# Editing a nanobody against chlorocatechol 1,2-dioxygenase

The target, chlorocatechol 1,2-dioxygenase from Pseudomonadota: MANRAETVIGEIVKAVREVLKRHDVTFEEYRAGVGFLMQYAKAPEYEIPLVCDLWFNATITDNEMNHRKGSVTNVEGPYFLESIPTITDRIKTRGDGGEELIIEGKVVDLAGKPVEGAELYIWHSDHEGEYSGFNPEISPDFYRGKKIIDSTGAFSIRTVVPVPYMIPHQGPSGKMLELMGRHPWRPAHVHFKVRAPGFLEHTTQAYFAGEKWVDSDCVEAVRPALVHKLQERGGVKVLKKDFVLDPA

The starting binder, a 121-residue nanobody: QVQLVESGGGLVQAGGSLRLSCAASGFTSYVWRMEWYRQAPGKEREGRERIAVIGHGTRYADSVKGRFTISRDNAKNTVYLQMNSLKPEDTAVYYCNVKVKTSLTDLESYWGQGTQVTVSA

A model of the two together, with the target as the first chain:
Amino acid sequence: MANRAETVIGEIVKAVREVLKRHDVTFEEYRAGVGFLMQYAKAPEYEIPLVCDLWFNATITDNEMNHRKGSVTNVEGPYFLESIPTITDRIKTRGDGGEELIIEGKVVDLAGKPVEGAELYIWHSDHEGEYSGFNPEISPDFYRGKKIIDSTGAFSIRTVVPVPYMIPHQGPSGKMLELMGRHPWRPAHVHFKVRAPGFLEHTTQAYFAGEKWVDSDCVEAVRPALVHKLQERGGVKVLKKDFVLDPA
Amino acid sequence: QVQLVESGGGLVQAGGSLRLSCAASGFTSYVWRMEWYRQAPGKEREGRERIAVIGHGTRYADSVKGRFTISRDNAKNTVYLQMNSLKPEDTAVYYCNVKVKTSLTDLESYWGQGTQVTVSA
């Protein structure tokens, strides 16, 4: 009986061999491919996680839904930070740009019952596409917040609308995208993580209907259930997003 | 080792134009962001103003918006600053700055030696 690694890796190798055979890949093309992989050996350490996220991470988060009935999961990305400000109604911003946004909704279980004590983590890029804590010019206290959900399950958090940004694209991952005729842009998005005792951890994103790149996300992470039409309330944009948690 | 060489400065009459270049050499990691700064006469180094940025897009200080344009040529490892409608208050030493990212959290900053721009009335 083959172990898990032998089964999965063996099937990956078989699939790759089939593609190489079907397209009559030449020795010169093979050597170019080896050279491409060697570029990662000298690239910044984030390049290997990046290329894996470009092709495979969203598939893995989709697989999680085979074991869940609640809200749709999505990729975490590389910018989550564990230690962030606990907030009541506002994510700290620098006040030097960005359109105002209210994020509101409820955290509930599969029966629709509020999940009191749930920790809702929110993070997103600033108006230049930079993440706090990953740009030393931006304190990690900004553009991030942890909301503790009360007995109503409801939350309402003020922040700013994030902008589209390019993934790192000057290295081998970006060269691969260019060769394939693809661009390195992600659509504007907000990241979420929800933790609560007795529930599976939930990680996801929200995207905005009609925004640039929503239909051509370079990470191919956008899913229809995660695309939201922003509402307006008194001239302020509103993202309505509920979280339905799965029991552990 | 990364070295940055600015060029294209000089003396120009108000209303004129200059194009600054910053040629980068010697880097083994790729450039995350390129920026232009200026240091007005009599100001200390800490008083440098960031006037243009090219990274995920371009951004300009209010004092130069609509008049200056930053661009880059990755094949030549060169960043440019096109300066139009120059004013006497634009007189300064102009520095390029290149930020190189070796990990998600590490950002190294490199500075050129500067190029003088003088705008006469």
């Amino acid at each position: 009986m083959a172990n898990r690694a032998e089964t999965v890796i063996g099937e990956i190798v078989k699939a790759v061999r089939e593609v190489l055979k079907r397209h009559d890949v030449t020795f010169e093309e093979y050597r170019a491919g080896v050279g491409f992989l060697m570029q990662y050996a000298k690239a910044p350490e984030y390049e290997i996680p990046l290329v894996c996220d470009l092709w495979f991470n969203a598939t893995i988060t989709d697989n999680e839904m085979n074991h869940r009935k609640g809200s749709v999961t999505n990729v975490e990305g590389p910018y989550f930070l564990e230690s962030i400000p606990t907030i009541t109604d506002r994510i700290k911003t620098r006040g030097d740009g960005g359109e105002e946004l209210i994020i509101e909704g409820k955290v509930v279980d599969l029966a629709g019952k509020p999940v009191e004590g749930a920790e809702l983590y929110i993070w997103h890029s600033d108006h230049e596409g930079e993440y706090s804590g990953f740009n030393p010019e931006i304190s990690p206290d900004f553009y991030r917040g942890k909301k503790i959900i009360d007995s109503t399950g409801a939350f309402s958090i003020r922040t700013v609308v994030p902008v589209p940004y390019m993934i790192p694209h000057q290295g081998p991952s970006g060269k691969m995208l260019e060769l394939m005729g693809r661009h390195p842009w992600r659509p504007a998005h907000v990241h979420f993580k929800v933790r609560a005792p007795g529930f599976l951890e939930h990680t996801t994103q929200a995207y905005f209907a009609g925004e640039k790149w929503v239909d051509s996300d370079c990470v191919e992470a956008v899913r229809p259930a995660l695309v939201h039409k922003l509402q307006e309330r008194g001239g302020v944009k509103v993202l309505k997003k509920d979280f339905v948690l799965d029991p552990a | 080792q990364v070295q940055l060489v600015e060029s294209g400065g000089g003396l120009v009459q108000a209303g004129g134009s200059l194009r600054l270049s910053c040629a980068a050499s010697g880097f083994t990691s790729y450039v995350w962001r390129m920026e232009w700064y200026r240091q007005a006469p009599g100001k200390e180094r800490e008083g440098r103003e960031r006037i243009a940025v090219i990274g995920h897009g371009t951004r300009y200080a209010d004092s130069v918006k609509g008049r200056f344009t930053i661009s880059r040529d990755n094949a030549k490892n060169t960043v440019y600053l096109q300066m139009n409608s120059l004013k006497p208050e634009d007189t300064a030493v102009y520095y390029c700055n290149v930020k190189v990212k070796t990990s998600l959290t590490d950002l190294e900053s490199y500075w050129g030696q500067g190029t003088q721009v003088t705008v006469s009335a």

The target site combined helical residues, including Y46 and L50, with loops bearing aromatics (Y79, F134, W185), prolines (P44, P78, P168) and glutamates (E128, E130, E137). Numbering runs sequentially along each chain rather than following an antibody scheme. All structures and binding outcomes here were predicted, and none was measured.

The starting nanobody, which had no reliable pose on the target, served as the first running best. Every edit was made in the binder.

## Y30->W

With Y30->W in CDR1, computed binding went down. Neither the tyrosine nor the larger tryptophan version had a dependable pose, so contacts could not explain the difference. The starting design remained the running best.

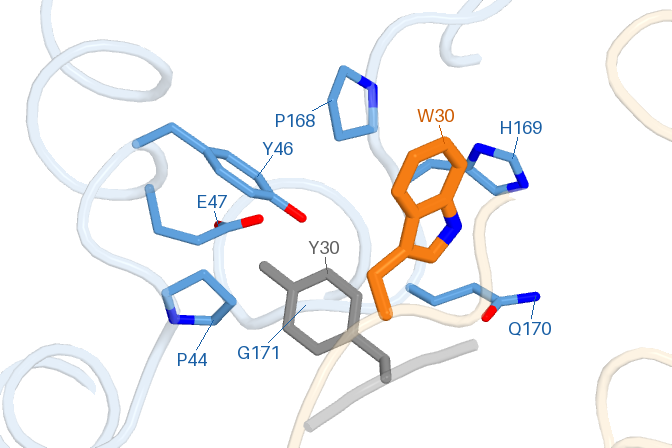
Y30->W near target P44, Q170 and G171, with the old side chain gray, the new one orange and target residues blue. Only one of the repeated predictions is pictured each time, with dashes for its possible hydrogen bonds; some don't hold up in repeat predictions, and the text doesn't count them.

## S29->G

S29->G, also in CDR1, was expected to enhance affinity and became the running best. The nanobody now took a defined pose, with G29 only grazing target P44. So light a contact suggested an indirect benefit, perhaps from the backbone conformations that glycine allows.

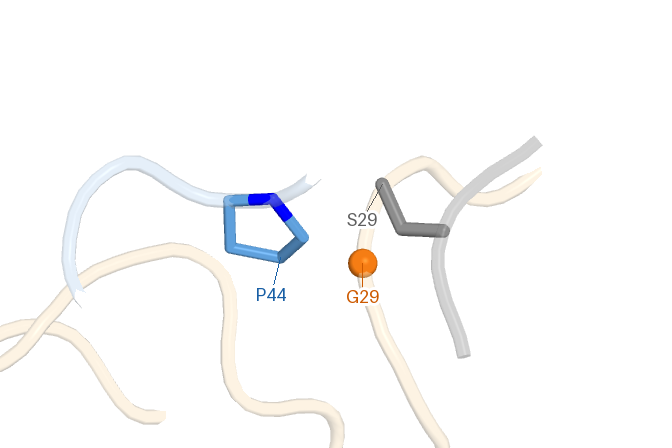
S29->G beside target P44.

## T105->G

The modelled interface deteriorated with T105->G in CDR3, and the edit was dropped. Threonine had rested against target F134, whereas the glycine variant had no reliable pose. Removing the side chain probably cost that packing and may have loosened the loop.

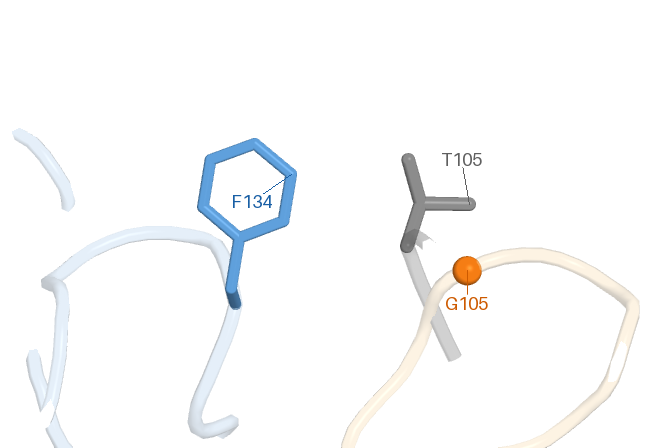
T105->G beside target F134.

## S109->N

S109->N in CDR3 was predicted to destabilize the complex and was not kept. Serine had only brushed target E137. Asparagine can donate hydrogen bonds to a carboxylate, yet the pose became uncertain, a result the faint original contact did little to explain.

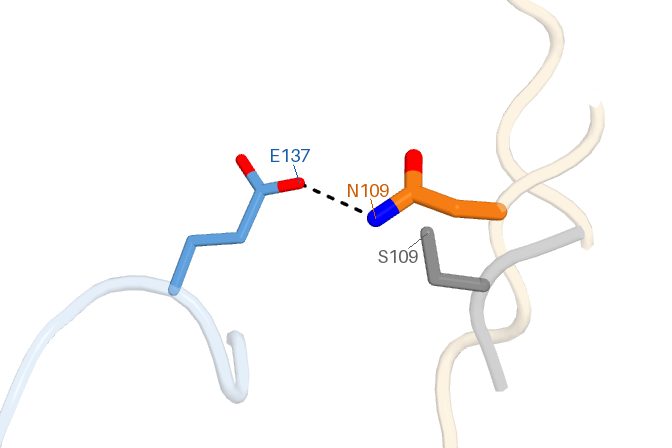
S109->N beside target E137.

## Y30->K/K101->L/T105->L

Computed binding fell sharply with Y30->K/K101->L/T105->L, leaving the running best unchanged. Binder Y30 had packed against target P44, Q170 and G171, while in CDR3 K101 had met target Y46 and T105 had met F134. The variant altered all these contact points and lost its defined pose, so no single edit could be blamed.

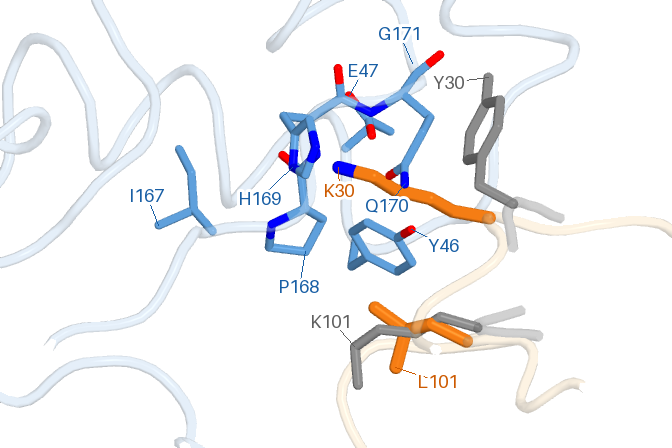
Y30->K and K101->L with target Y46, P168, Q170 and G171.

## T105->P

The modelled interface improved with T105->P, which joined G29 in the running best. Threonine had packed against target F134 alone, and proline reached P78 and Y79 as well. Its compact, nonpolar ring plausibly suited this cluster of target rings, and it may also have steadied CDR3.

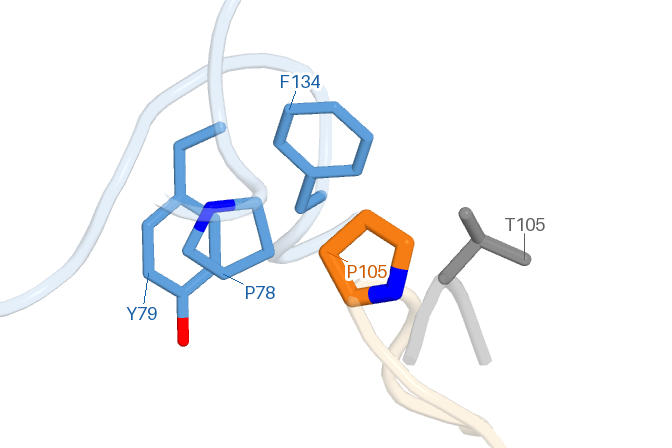
T105->P with target P78, Y79 and F134.

## R50->K

R50->K in CDR2 was expected to reduce affinity greatly and was discarded. Arginine had formed a salt bridge with target E128, but with lysine the nanobody could not be placed reliably. Since both are positive, arginine's longer reach and broad hydrogen-bonding head probably mattered beyond the charge.

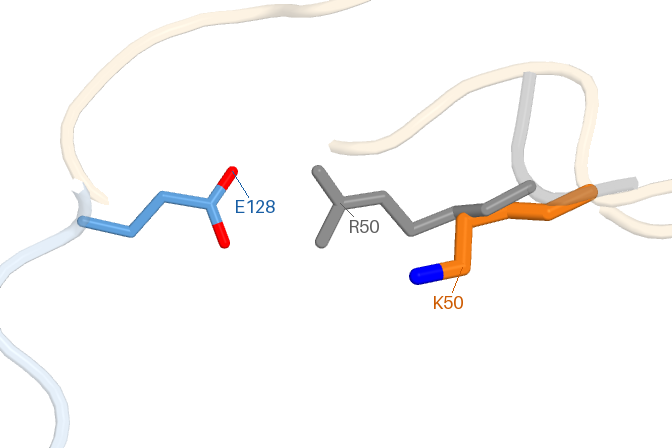
R50->K beside target E128.

## Y30->F/R50->H/K101->N

A large drop in computed binding followed Y30->F/R50->H/K101->N, and none was retained. The running best had binder Y30 against target P44, Q170 and G171, R50 paired with E128, and K101 lying on Y46 and P168. The variant, which lacked a settled pose, gave up a hydroxyl at 30 and long, positive side chains at 50 and 101. Their separate costs were unknown.

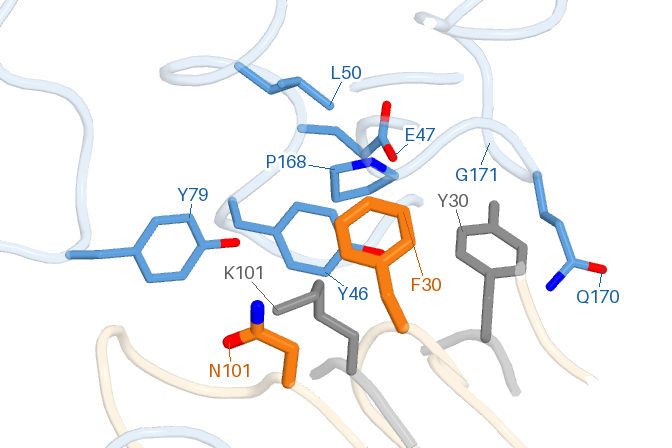
Y30->F and K101->N with target Y46, P168, Q170 and G171.

## Y30->N

Y30->N was predicted to destabilize the complex severely and was set aside. Tyrosine's packing against target P44, Q170 and G171 gave way to an uncertain pose. Small, polar asparagine probably could not cover the same surface, although the earlier tryptophan result suggested that a bigger ring was no answer either.

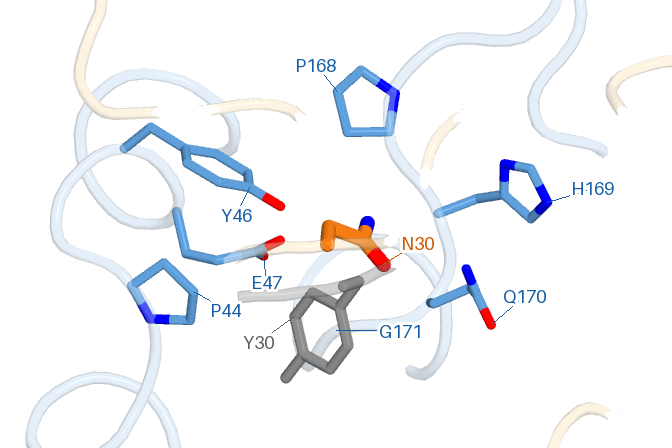
Y30->N with target P44, Q170 and G171.

## S109->K

The modelled interface deteriorated badly with S109->K, so serine stayed. In the running best, S109 now made a hydrogen bond to target E137. Lysine might have offered a salt bridge, but no dependable pose emerged. Its long chain may have fitted poorly so close to the target loop.

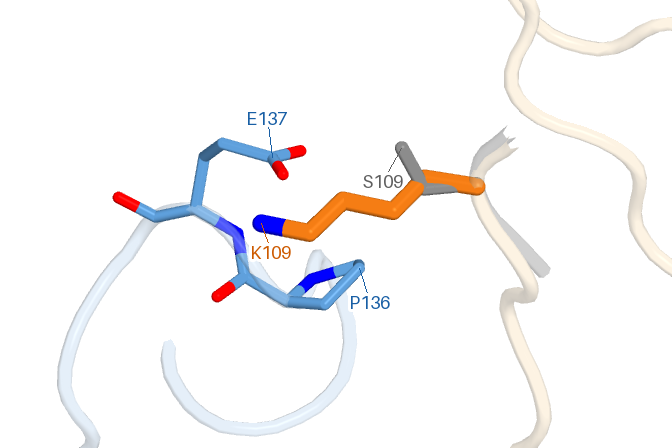
S109->K with target P136 and E137.

## S109->G

S109->G sent computed binding far down and was also dropped. Glycine had no side chain to replace serine's hydrogen bond to target E137, and the pose was lost. Together with asparagine and lysine, this suggested that the position needed a side chain, but a compact one.

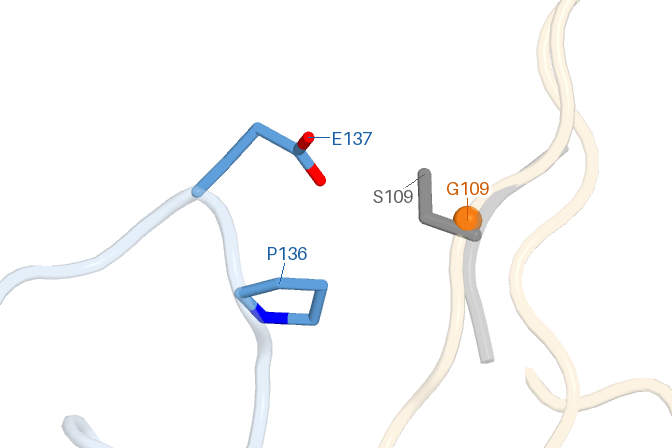
S109->G with target P136 and E137.

## V31->T

A steep loss of affinity was expected from V31->T in CDR1, which was not carried forward. Valine's backbone had hydrogen-bonded to target Q170, and the threonine variant had no clear pose. Threonine has the same backbone and a similar shape, so the contact did not explain the loss. Its hydroxyl may have disturbed the loop.

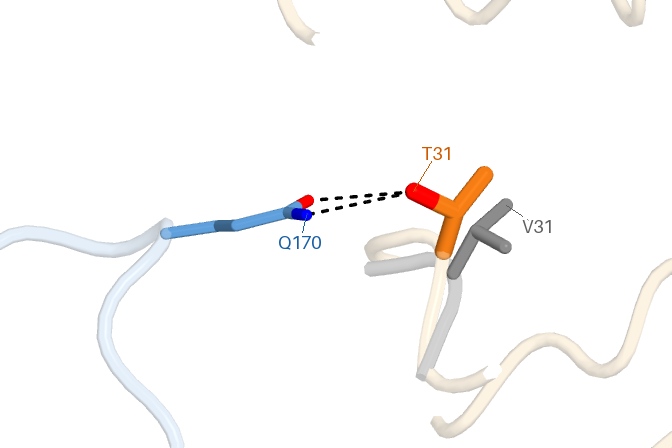
V31->T beside target Q170.

## K101->A/L104->I/P105->S

The CDR3 variant K101->A/L104->I/P105->S was predicted to be strongly destabilizing, and the running best stood. Binder K101 had packed against target Y46 and P168, L104 against Y46 and P78, and P105 against P78, Y79 and F134. No reliable pose remained. Shortening two side chains and reshaping another probably eroded this largely nonpolar patch, though no edit was isolated.

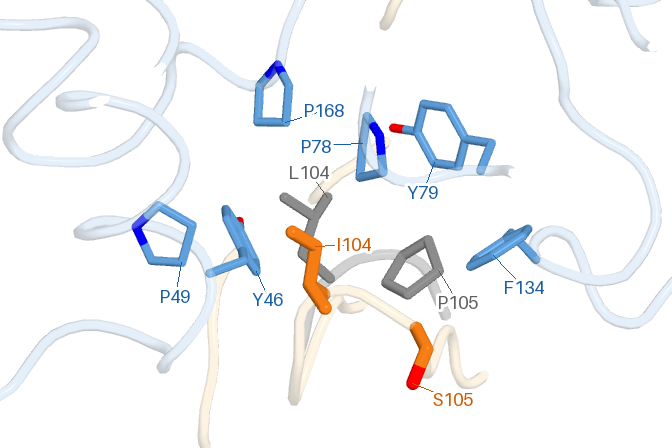
L104->I and P105->S with target Y46, P78, Y79 and F134.

## G29->F

Computed binding dropped markedly with G29->F, so glycine was retained. Its light touch on target P44 was not replaced by aromatic packing, and the pose became uncertain. With serine also inferior, the position seemed to favor minimal bulk or glycine's backbone freedom.

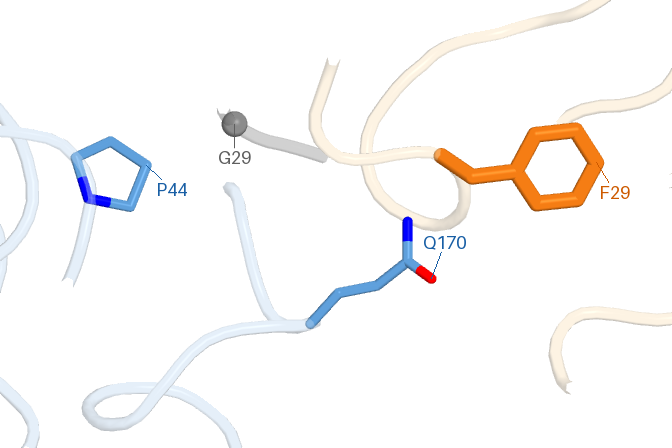
G29->F with target P44 and Q170.

## V53->G/D106->G/L107->Y

V53->G/D106->G/L107->Y made the modelled interface much worse and was discarded. Binder V53 in CDR2 had only skimmed target E128, as D106 in CDR3 had skimmed F134. L107 had done more, forming a backbone-to-backbone hydrogen bond with F134 and packing against N135. The variant had no settled pose, perhaps through crowding by tyrosine, added flexibility from the glycines, or both.

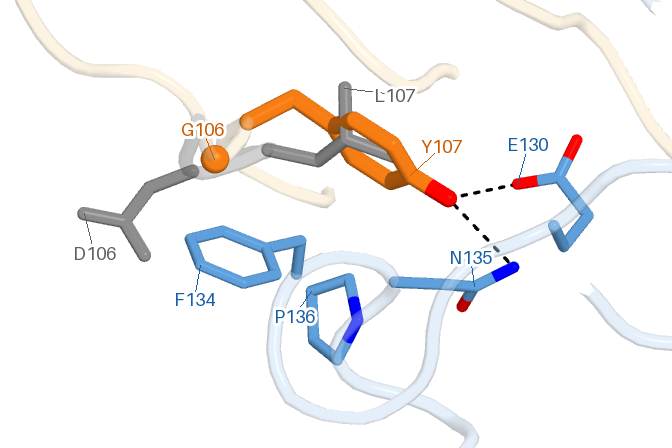
L107->Y and D106->G with target E130, F134, N135 and P136.

## T102->V

T102->V in CDR3 was predicted to stabilize the complex and entered the running best. Threonine had grazed target P44 and Y46, and valine grazed only Y46. The gains appeared nearby, where binder K101 made a hydrogen bond to target Y79 and L104 added packing against L50. Exchanging a hydroxyl for a methyl may have reseated the loop.

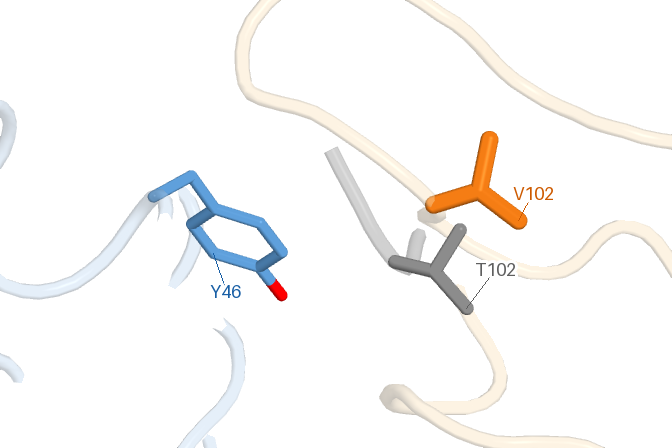
T102->V beside target Y46.

## I51->V/P105->T/S109->V

Computed binding went up with I51->V/P105->T/S109->V, and all three were kept. Position 51 in CDR2 had no lasting target contact before or after. The restored T105 held proline's contacts with target P78, Y79 and F134, so that packing did not require proline.

V109 traded serine's hydrogen bond for packing against target P136 and E137, consistent with a preference for a compact side chain. Binder N97 gained a hydrogen bond to E137, while K101 lost its bond to Y79. No individual edit could be credited with the gain.

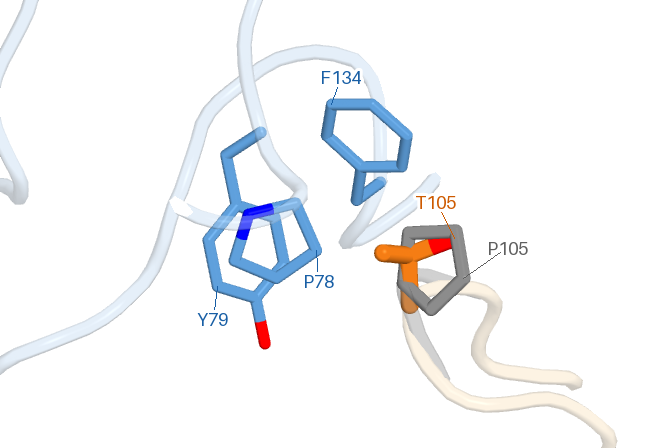
P105->T with target P78, Y79 and F134.

## The final design

That last variant was the best overall, with a confidently modelled interface and far better predicted binding than the start. Its net edits were S29->G/I51->V/T102->V/S109->V.

The final sequence: QVQLVESGGGLVQAGGSLRLSCAASGFTGYVWRMEWYRQAPGKEREGRERVAVIGHGTRYADSVKGRFTISRDNAKNTVYLQMNSLKPEDTAVYYCNVKVKVSLTDLEVYWGQGTQVTVSA

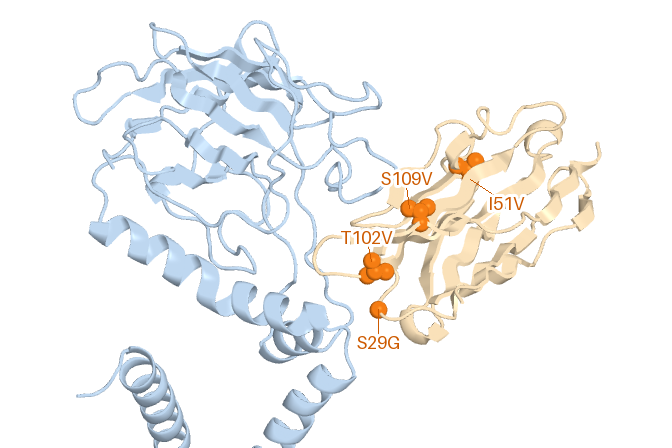
The whole final complex, with the target pale blue, the binder pale orange and side chains that differ from the start as orange spheres.

## What this target wants

The predictions favored positive side chains facing the target's glutamates. Binder R33, R50 and R59 formed salt bridges with E128, R33 also paired with E130, and K99 paired with E137. Only R50 was tested, and lysine was a poor substitute. Binder E35 remained near the like-charged E137, an untested possible liability.

Aromatic side chains covered the target's 165–171 loop, with binder Y30 against Q170 and G171, W32 against I167 and P168, and H56 against Y165 and M166. Binder V31 and L107 added backbone hydrogen bonds to target Q170 and F134.

In CDR3, the predictions favored close packing. The long side chains of K101 and L104 lay against target Y46, a compact threonine or proline at 105 met P78, Y79 and F134, and valine at 109 met P136 and E137. Glycine at 29 and valine at 102 seemed to help indirectly.

The modelled outcomes argued against serine or phenylalanine at 29, tryptophan or asparagine at 30, threonine at 31, glycine at 105, and glycine, asparagine or lysine at 109. Overall, they favored preserving the charged and aromatic anchors while making small adjustments around them.